# Design review: a minibinder for a MaoC family dehydratase domain protein

The target is a MaoC family dehydratase N-terminal domain-containing protein from Sphingomonadales.

Target sequence: MSEADRLDSYIGHRFVPVTAMVEAGRLRFFHKAIGETNPALTKPDEQGRLPIPPTYLFCLEMLDAENPFAFTEELGVPIETILHAEQSFTYRHPVKSGDRLDFLARLENVAHKKGGALTFLTQRVDVTNQNGVEVAEIERTLVIRNGA

Starting binder: MRKYDDLSPEEREELEKNRKEFVDYVIPILEPYLKSKGYSEEVIERAQENYRENILSMIRPSRDGDYVEEGGEKTVHFPFADVLE

Backbone model:
Amino acid sequence: MSEADRLDSYIGHRFVPVTAMVEAGRLRFFHKAIGETNPALTKPDEQGRLPIPPTYLFCLEMLDAENPFAFTEELGVPIETILHAEQSFTYRHPVKSGDRLDFLARLENVAHKKGGALTFLTQRVDVTNQNGVEVAEIERTLVIRNGA
Amino acid sequence: MRKYDDLSPEEREELEKNRKEFVDYVIPILEPYLKSKGYSEEVIERAQENYRENILSMIRPSRDGDYVEEGGEKTVHFPFADVLE
Repeated sequence: MSEADRLDSYIGHRFVPVTAMVEAGRLRFFHKAIGETNPALTKPDEQGRLPIPPTYLFCLEMLDAENPFAFTEELGVPIETILHAEQSFTYRHPVKSGDRLDFLARLENVAHKKGGALTFLTQRVDVTNQNGVEVAEIERTLVIRNGA
Repeated sequence: MRKYDDLSPEEREELEKNRKEFVDYVIPILEPYLKSKGYSEEVIERAQENYRENILSMIRPSRDGDYVEEGGEKTVHFPFADVLE
């Protein structure tokens, strides 16, 4: 079985879930790192809760994973061949400090390009909160550089 | 949201210091795992650099066009142009 056929067989695969807490202290650290000064994001709301900046879910998912390389191991792909091409976040409900989030990723597509030199993986992540509400959806594109 | 080009040299320096502090907090948390898997030094260094670049791409001032709102949904898209040769 070719490597391309092997990876295609993973379309529909559900990755190990990640559970994370949106912690105010870490969130404030992230605000400093991105230079965020907008009071709508840096000041607590009426309930004392901080909203997240849009890219925070990327860091949260990665930092709270027990194994941040789990997806490469699940797919049997060498970690050094993976590049992150793009990521989009679609928010359906507010996310604020104090929320508990579950990240449920699946492999949605595999595309082989440049005569097999590049393999594009599309991951789709459903993000749900402590009340079972789907608050966000993430689409992540990763590229495998074959023969590197 | 302030654009990076509107920052003074001192503000840019402080931002870069804060970004570095955040990344320096993150990367060492993950390094023991990489070493435990038995990868070569070269593979570990490559993976750490890719990982650092992924984090850095998400830790930046927001720009116009990062946010798209359609039909009551807000979408943010962050391309990493260097991977799309």

All structures and binding effects described here are computed predictions, not laboratory measurements.

## The first helix and the paired strand

Step 1 makes the replacements L34E, K37L, K74R and F78L. Binder L34 touches target F69, K37 forms a salt bridge with target E73, and K74 and F78 pair with the backbone of target Y91 and Q87. Predicted binding holds steady versus the starting design, which remains the current lead. The salt bridge goes, but both strand pairings survive, probably because they rely on main-chain atoms.

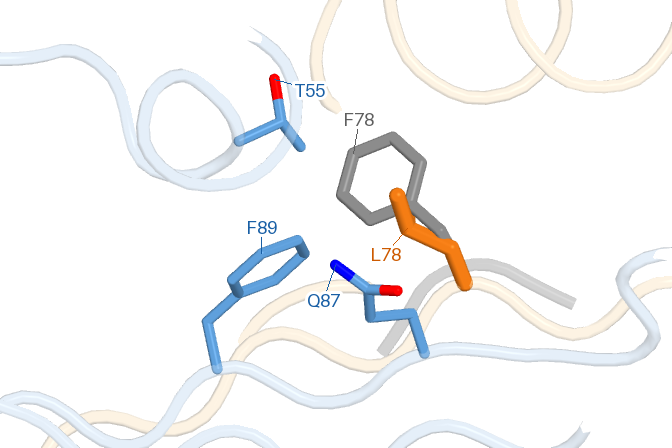
Binder F78L, with the old side chain gray, the new one orange, and target T55, Q87 and F89 blue. Dashes in these pictures mark polar contacts in a single prediction; the discussion ignores those that don't recur across predictions.

Step 2 tries N18E, F22Y and I59A, where the old residues touch target K32, the F29/F30/A33 patch and F30, respectively. The set has a neutral influence on modelled binding. Binder Y22 keeps the patch and adds target C59, suggesting there is room for a hydroxyl, while A59 still reaches target F30.

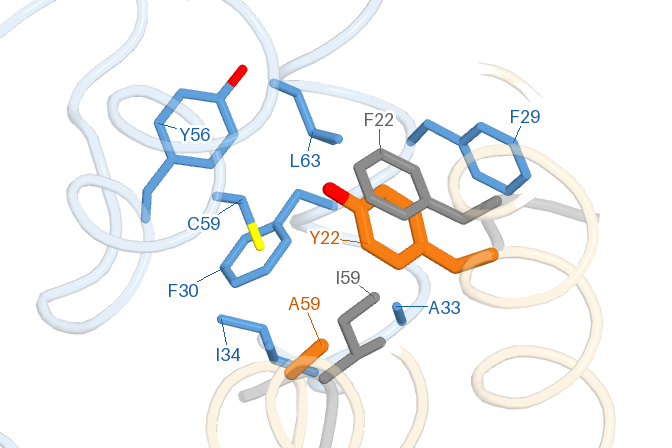
Binder F22Y and I59A near target F29, F30, A33 and C59.

In step 3 the binder is changed by N18E, Y33H, V76I and F78V. Its Y33 hydrogen-bonds to target N67 and E73, while the other three side chains touch target K32, P54 and T55. No net effect on predicted binding follows. Binder H33 bonds instead to the backbone of target E66, I76 adds packing on target F89, and V78 loses target T55 but stays paired. Gains and losses may cancel.

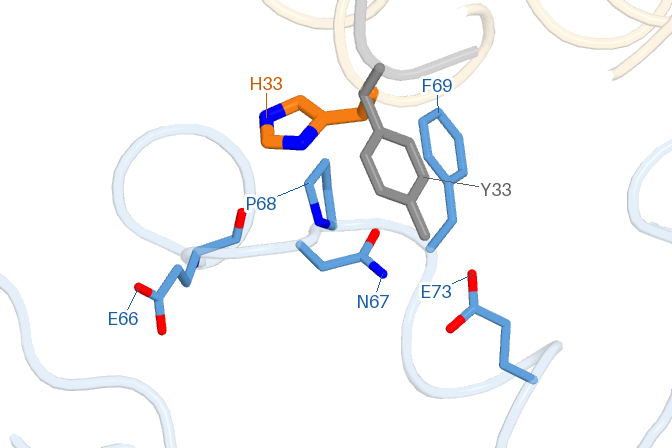
Binder Y33H beside target E66, N67, P68, F69 and E73.

Step 4 combines F22L, at the ring lying on target F29, F30 and A33, with T75A, at a hydrogen bond to target T90. Predicted binding deteriorates, and the binder cannot be placed reliably, so there are no new contacts to inspect. Losing the flat ring, the hydroxyl or both could be responsible.

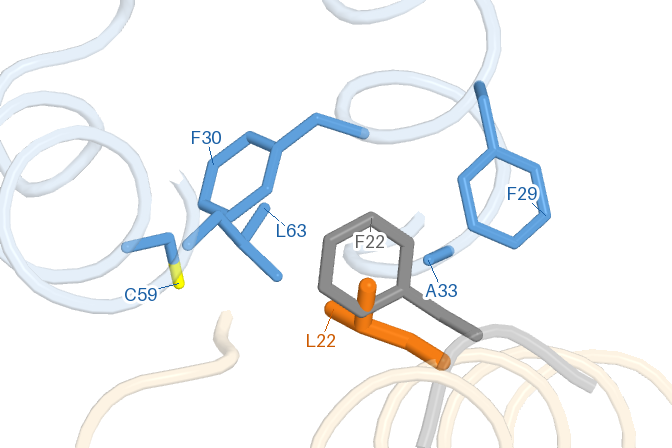
Binder F22L with target F29, F30 and A33.

Step 5 introduces R19N, F22A, N50K and E85K. Binder R19 touches target A33, F22 covers the aromatic patch, N50 bonds to the backbone of target I82, and E85 has no consistent partner. The set disfavors computed binding, again leaving no trustworthy pose. This step and the previous one both remove the ring at binder position 22, which suggests it matters, though neither isolates it.

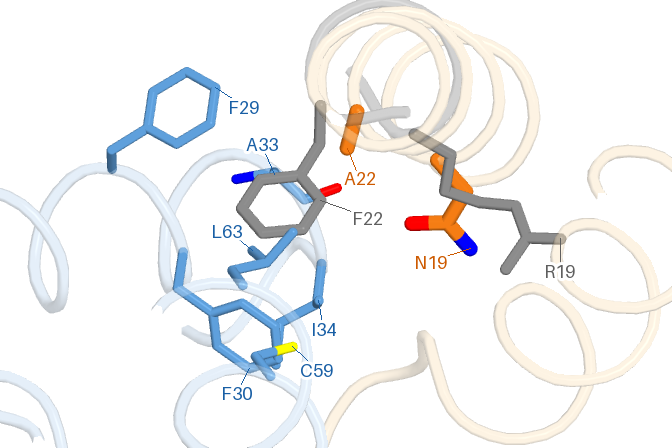
Binder F22A and R19N with target F29, F30, A33 and I34.

Step 6 changes the binder by E73S, V76M, F80V and D82W. Binder E73 forms a salt bridge with target R92, V76 and F80 pair with target F89 and A85, and D82 has no regular contact. Predicted binding is about the same. The pairings persist, and new packing by M76 on target T55 and W82 on target L83 and A85 may offset the lost bridge.

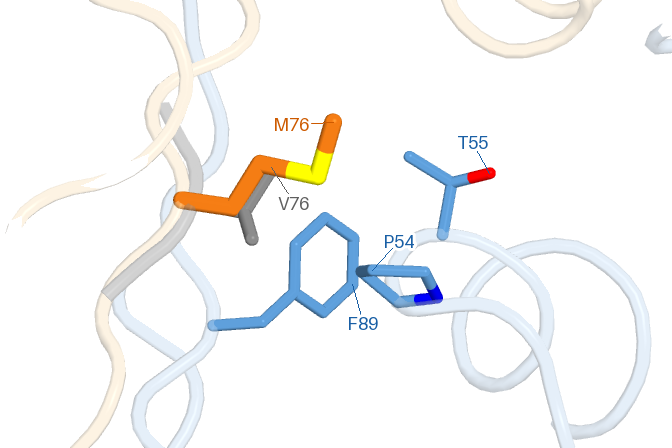
Binder V76M beside target P54, T55 and F89.

## The second helix and its surroundings

Step 7 makes N54D and S62Y. Binder N54 rests on target H84, while S62 has no lasting contact. Predicted binding improves, and this design becomes the current lead. D54 hydrogen-bonds to the side chain and backbone of target H84. Y62 lies against target I34, P53, P54 and T55, and hydrogen-bonds to the last. A charged acceptor for histidine and a ring filling unused space are both plausible contributors.

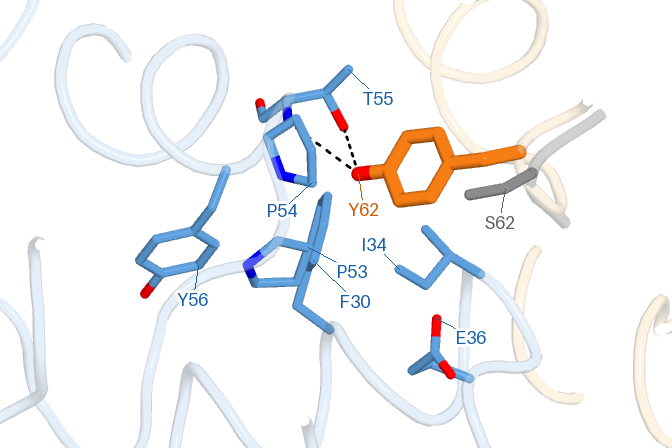
Binder S62Y among target I34, P53, P54 and T55.

Step 8 tries E11K, Y33H and K74L. Binder E11 has no stable partner, Y33 bonds to target N67 and E73, and K74 pairs with target Y91. Their combined influence on predicted binding is neutral. H33 again finds the backbone of target E66, while strand hydrogen bonds to target Q87, T90 and Y91 disappear. The contacts do not explain why this costs so little.

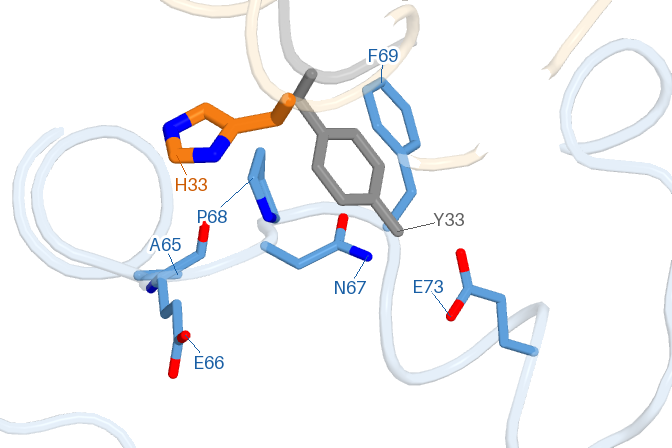
Binder Y33H near target E66, N67, P68 and E73.

Step 9 brings L30I, K37R, D54A and Y62E. The old residues contact target P68/F69, E73, H84 and the surface around P54, respectively. What follows for modelled binding is no net effect. Binder R37 keeps the salt bridge and A54 touches target F58 and H84, but E62 loses the tyrosine's contacts. New contacts elsewhere may compensate; neither side chain adopted in step 7 appears indispensable.

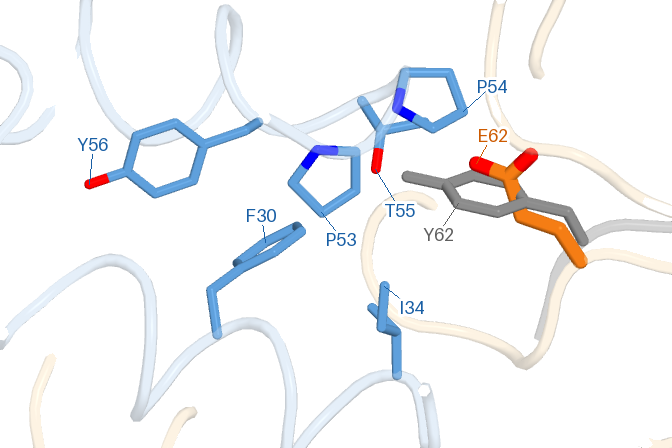
Binder Y62E with target I34, P53, P54 and T55.

Step 10 is V43I alone, at a residue touching target I79 and E80: predicted binding holds steady versus the current lead. Isoleucine meets the same partners, so its extra carbon seems to add little.

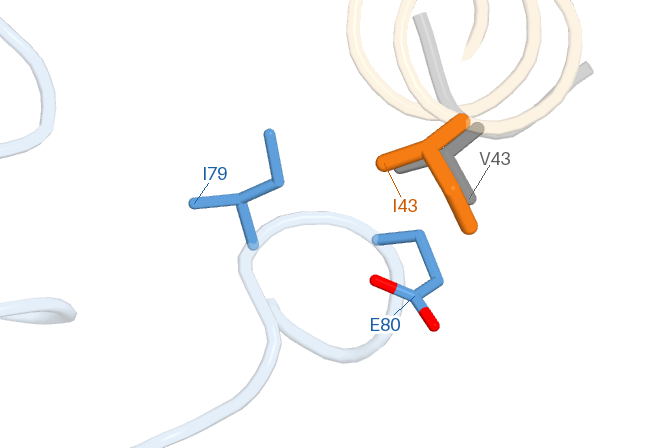
Binder V43I beside target I79 and E80.

Step 11 makes R46K, where the arginine leans on target E80. The replacement has a neutral influence on computed binding. Lysine keeps the contact, and either long, positive side chain probably suits this acidic neighbor.

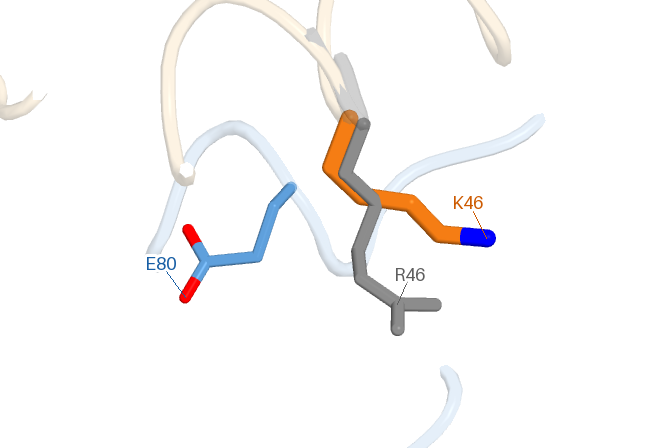
Binder R46K beside target E80.

In step 12 the binder is changed by A47R and Y62L. Its A47 touches target I79, and Y62 spans target I34 and P53 to T55. Predicted binding is impaired. L62 retains only target P54, while R47 gains a bond to the backbone of target I82 and nearby binder V43 and R46 lose contacts. Since step 9 tolerates losing the tyrosine, crowding by arginine is a reasonable but unproven explanation.

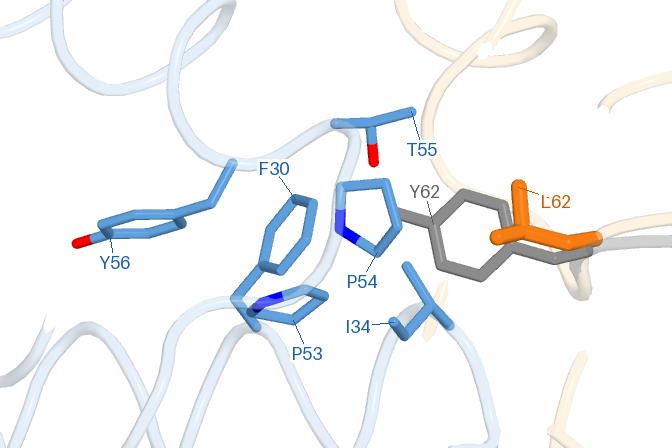
Binder Y62L near target I34, P53, P54 and T55.

## Both helices and the C-terminal strand and loop

Step 13 combines Y25R, K37G and F78K, whose original side chains contact target F29, E73 and T55, respectively. Modelled binding deteriorates versus the current lead. Binder R25 and K78 keep their partners, G37 loses the salt bridge, and Y62 slips off target I34 and P53. Charges at formerly aromatic packing sites may be costly, as may a flexible glycine in the helix.

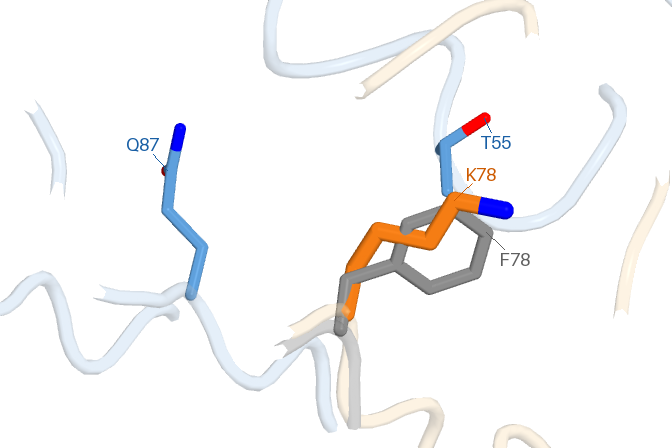
Binder F78K beside target T55 and Q87.

Step 14 tries F22Y, A47V, F78V and D82A. Binder F22 covers the aromatic patch, A47 touches target I79, F78 touches target T55, and D82 is unengaged. The set favors predicted binding and is carried forward. Y22 adds target C59, V47 adds target F69, and binder E21 gains a salt bridge to target K32. F22Y and F78V appear in earlier neutral sets, so fuller hydrophobic packing by V47 is a tempting explanation, though it is never tested alone.

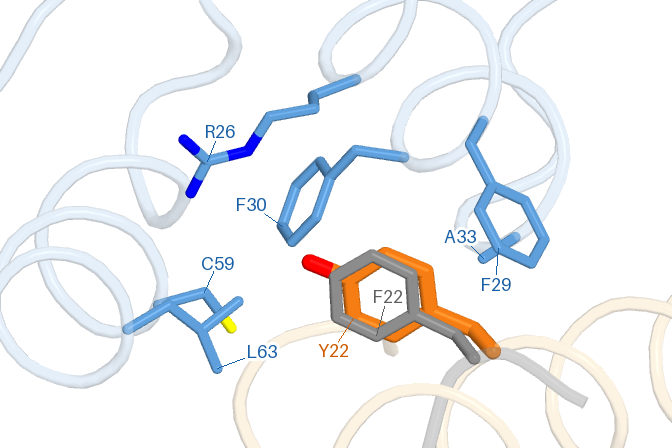
Binder F22Y among target F29, F30, A33 and C59.

Step 15 changes the binder by N18E, M58V and K74L. Its N18 touches target K32, M58 reaches target T55, F58 and F89, and K74 pairs with target Y91. No net effect on binding is predicted. V58 packs only against target F58 but keeps its main-chain bond to target T55. Binder I55 now also meets target F58, perhaps making up for the shorter side chain.

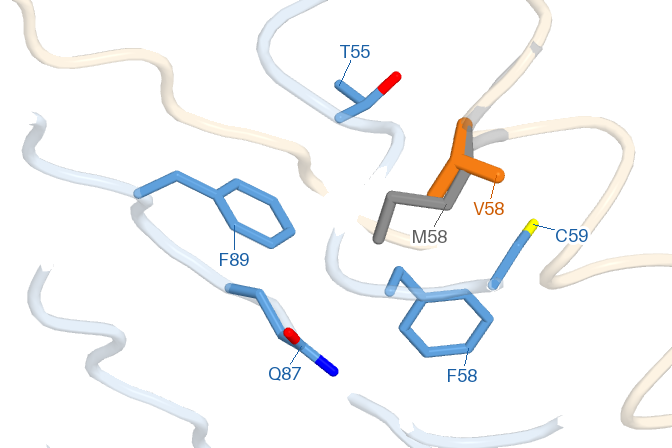
Binder M58V with target T55, F58 and F89.

Step 16 makes Y25W, P61G and V83F. Binder Y25 rests on target F29, P61 grazes target I34, and V83 touches target A85. Predicted binding improves, and all three join the current lead. W25 extends to target R26 and L63, and F83 to target F120 and V143. Beside G61, binder Y62 and R63 gain hydrogen bonds to target E36 and the I34 backbone. The larger rings probably bury more nonpolar surface, and glycine may let its neighbors settle.

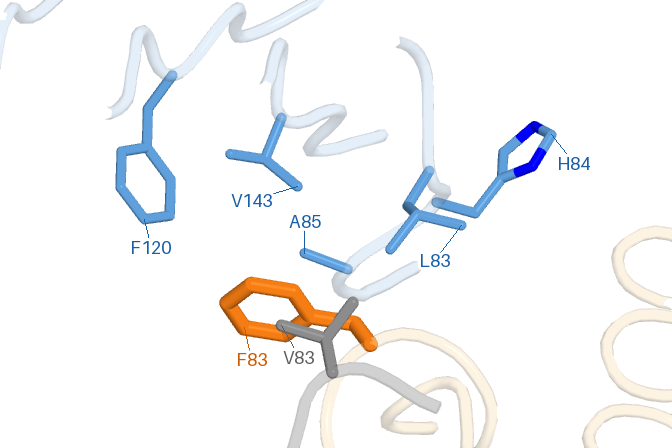
Binder V83F near target A85, F120 and V143.

Step 17 tries Y33H, K37R and E73K. Binder Y33 and K37 both engage target E73, while the binder's own E73 forms a salt bridge with target R92. The influence on computed binding is neutral. H33 switches to the backbone of target E66, R37 keeps its bridge, and K73 puts a like charge near target R92. As in step 6, that charge pair seems to matter little.

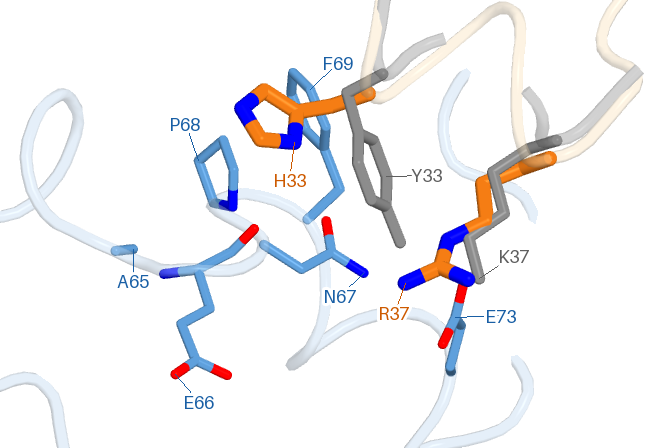
Binder Y33H and K37R with target E66, N67, F69 and E73.

In step 18 the binder receives I55V, I59P and H77K, at residues touching target M62, F30/A33/I34 and S88, respectively. What follows for predicted binding is impairment. Those contacts all persist, although binder L15 and W25 lose target I34 and L63. Proline lacks a backbone hydrogen-bond donor and may distort the helix, which would fit the tolerance of alanine here in step 2. The other replacements could also contribute.

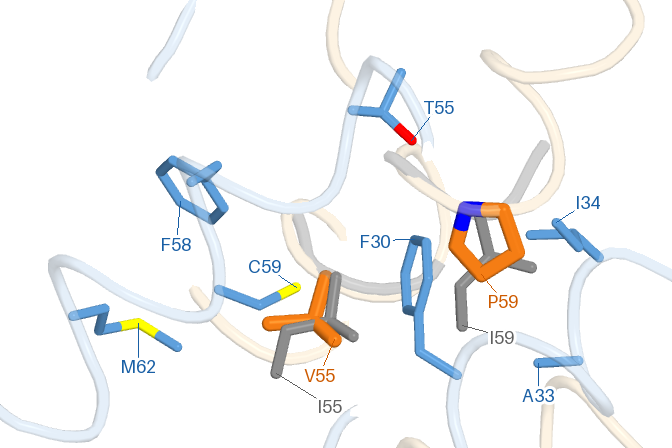
Binder I59P and I55V near target F30, A33, I34 and M62.

Step 19 is R19S alone, where the arginine only brushes target A33: predicted binding improves over the current lead, and the replacement is kept. S19 hydrogen-bonds to the backbone of target A33, and binder I55 regains target C59. A short hydroxyl side chain probably fits this close approach better than a long, flexible one.

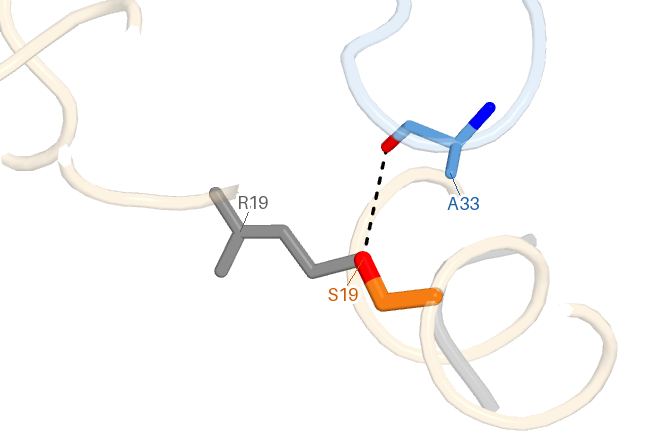
Binder R19S beside target A33.

## The whole interface

The best design comes from step 19, and its predicted binding is far better than that of the start. It carries R19S, F22Y, Y25W, A47V, N54D, P61G, S62Y, F78V, D82A and V83F, and its interface is modelled with confidence.

Final binder: MRKYDDLSPEEREELEKNSKEYVDWVIPILEPYLKSKGYSEEVIERVQENYREDILSMIRGYRDGDYVEEGGEKTVHVPFAAFLE

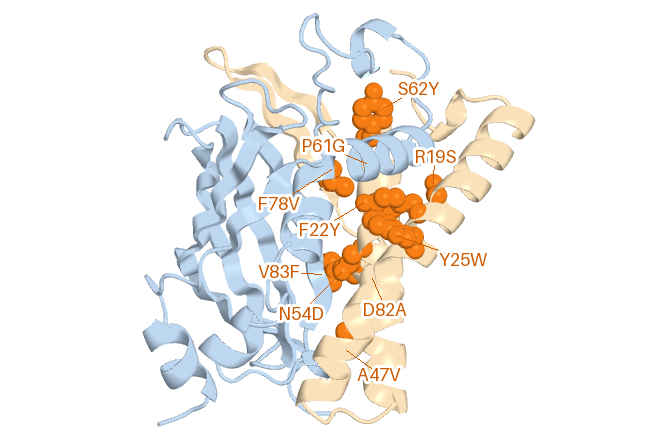
The final complex, with the target pale blue, the binder pale orange, and side chains that differ from the start as orange spheres.

The predictions favor broad nonpolar coverage, edged with hydrogen bonds. On the first helix, that means aromatic rings at binder positions 22 and 25 over target F29, F30 and L63, and serine at binder 19, the only gain traced to a single replacement. On the second, the best design uses V47, I55, M58 and I59 against target I79, M62, F58 and F30. Binder D54 at target H84 and Y62 at target P54 are favored as a pair, though replaceable.

Binder positions 74, 76, 78 and 80 pair through their backbones with target Y91, F89, Q87 and A85, and the last three accept several hydrophobic side chains. Beyond them, a phenylalanine at binder 83 reaches target F120 and V143. Individual salt bridges appear expendable, and conservative changes at binder 43 and 46 offer little.

The changes to avoid, each seen only in combination, are removing the ring at binder 22, placing arginine at 47 with leucine at 62, putting proline at 59, and pairing positive charges at 25 and 78 with glycine at 37.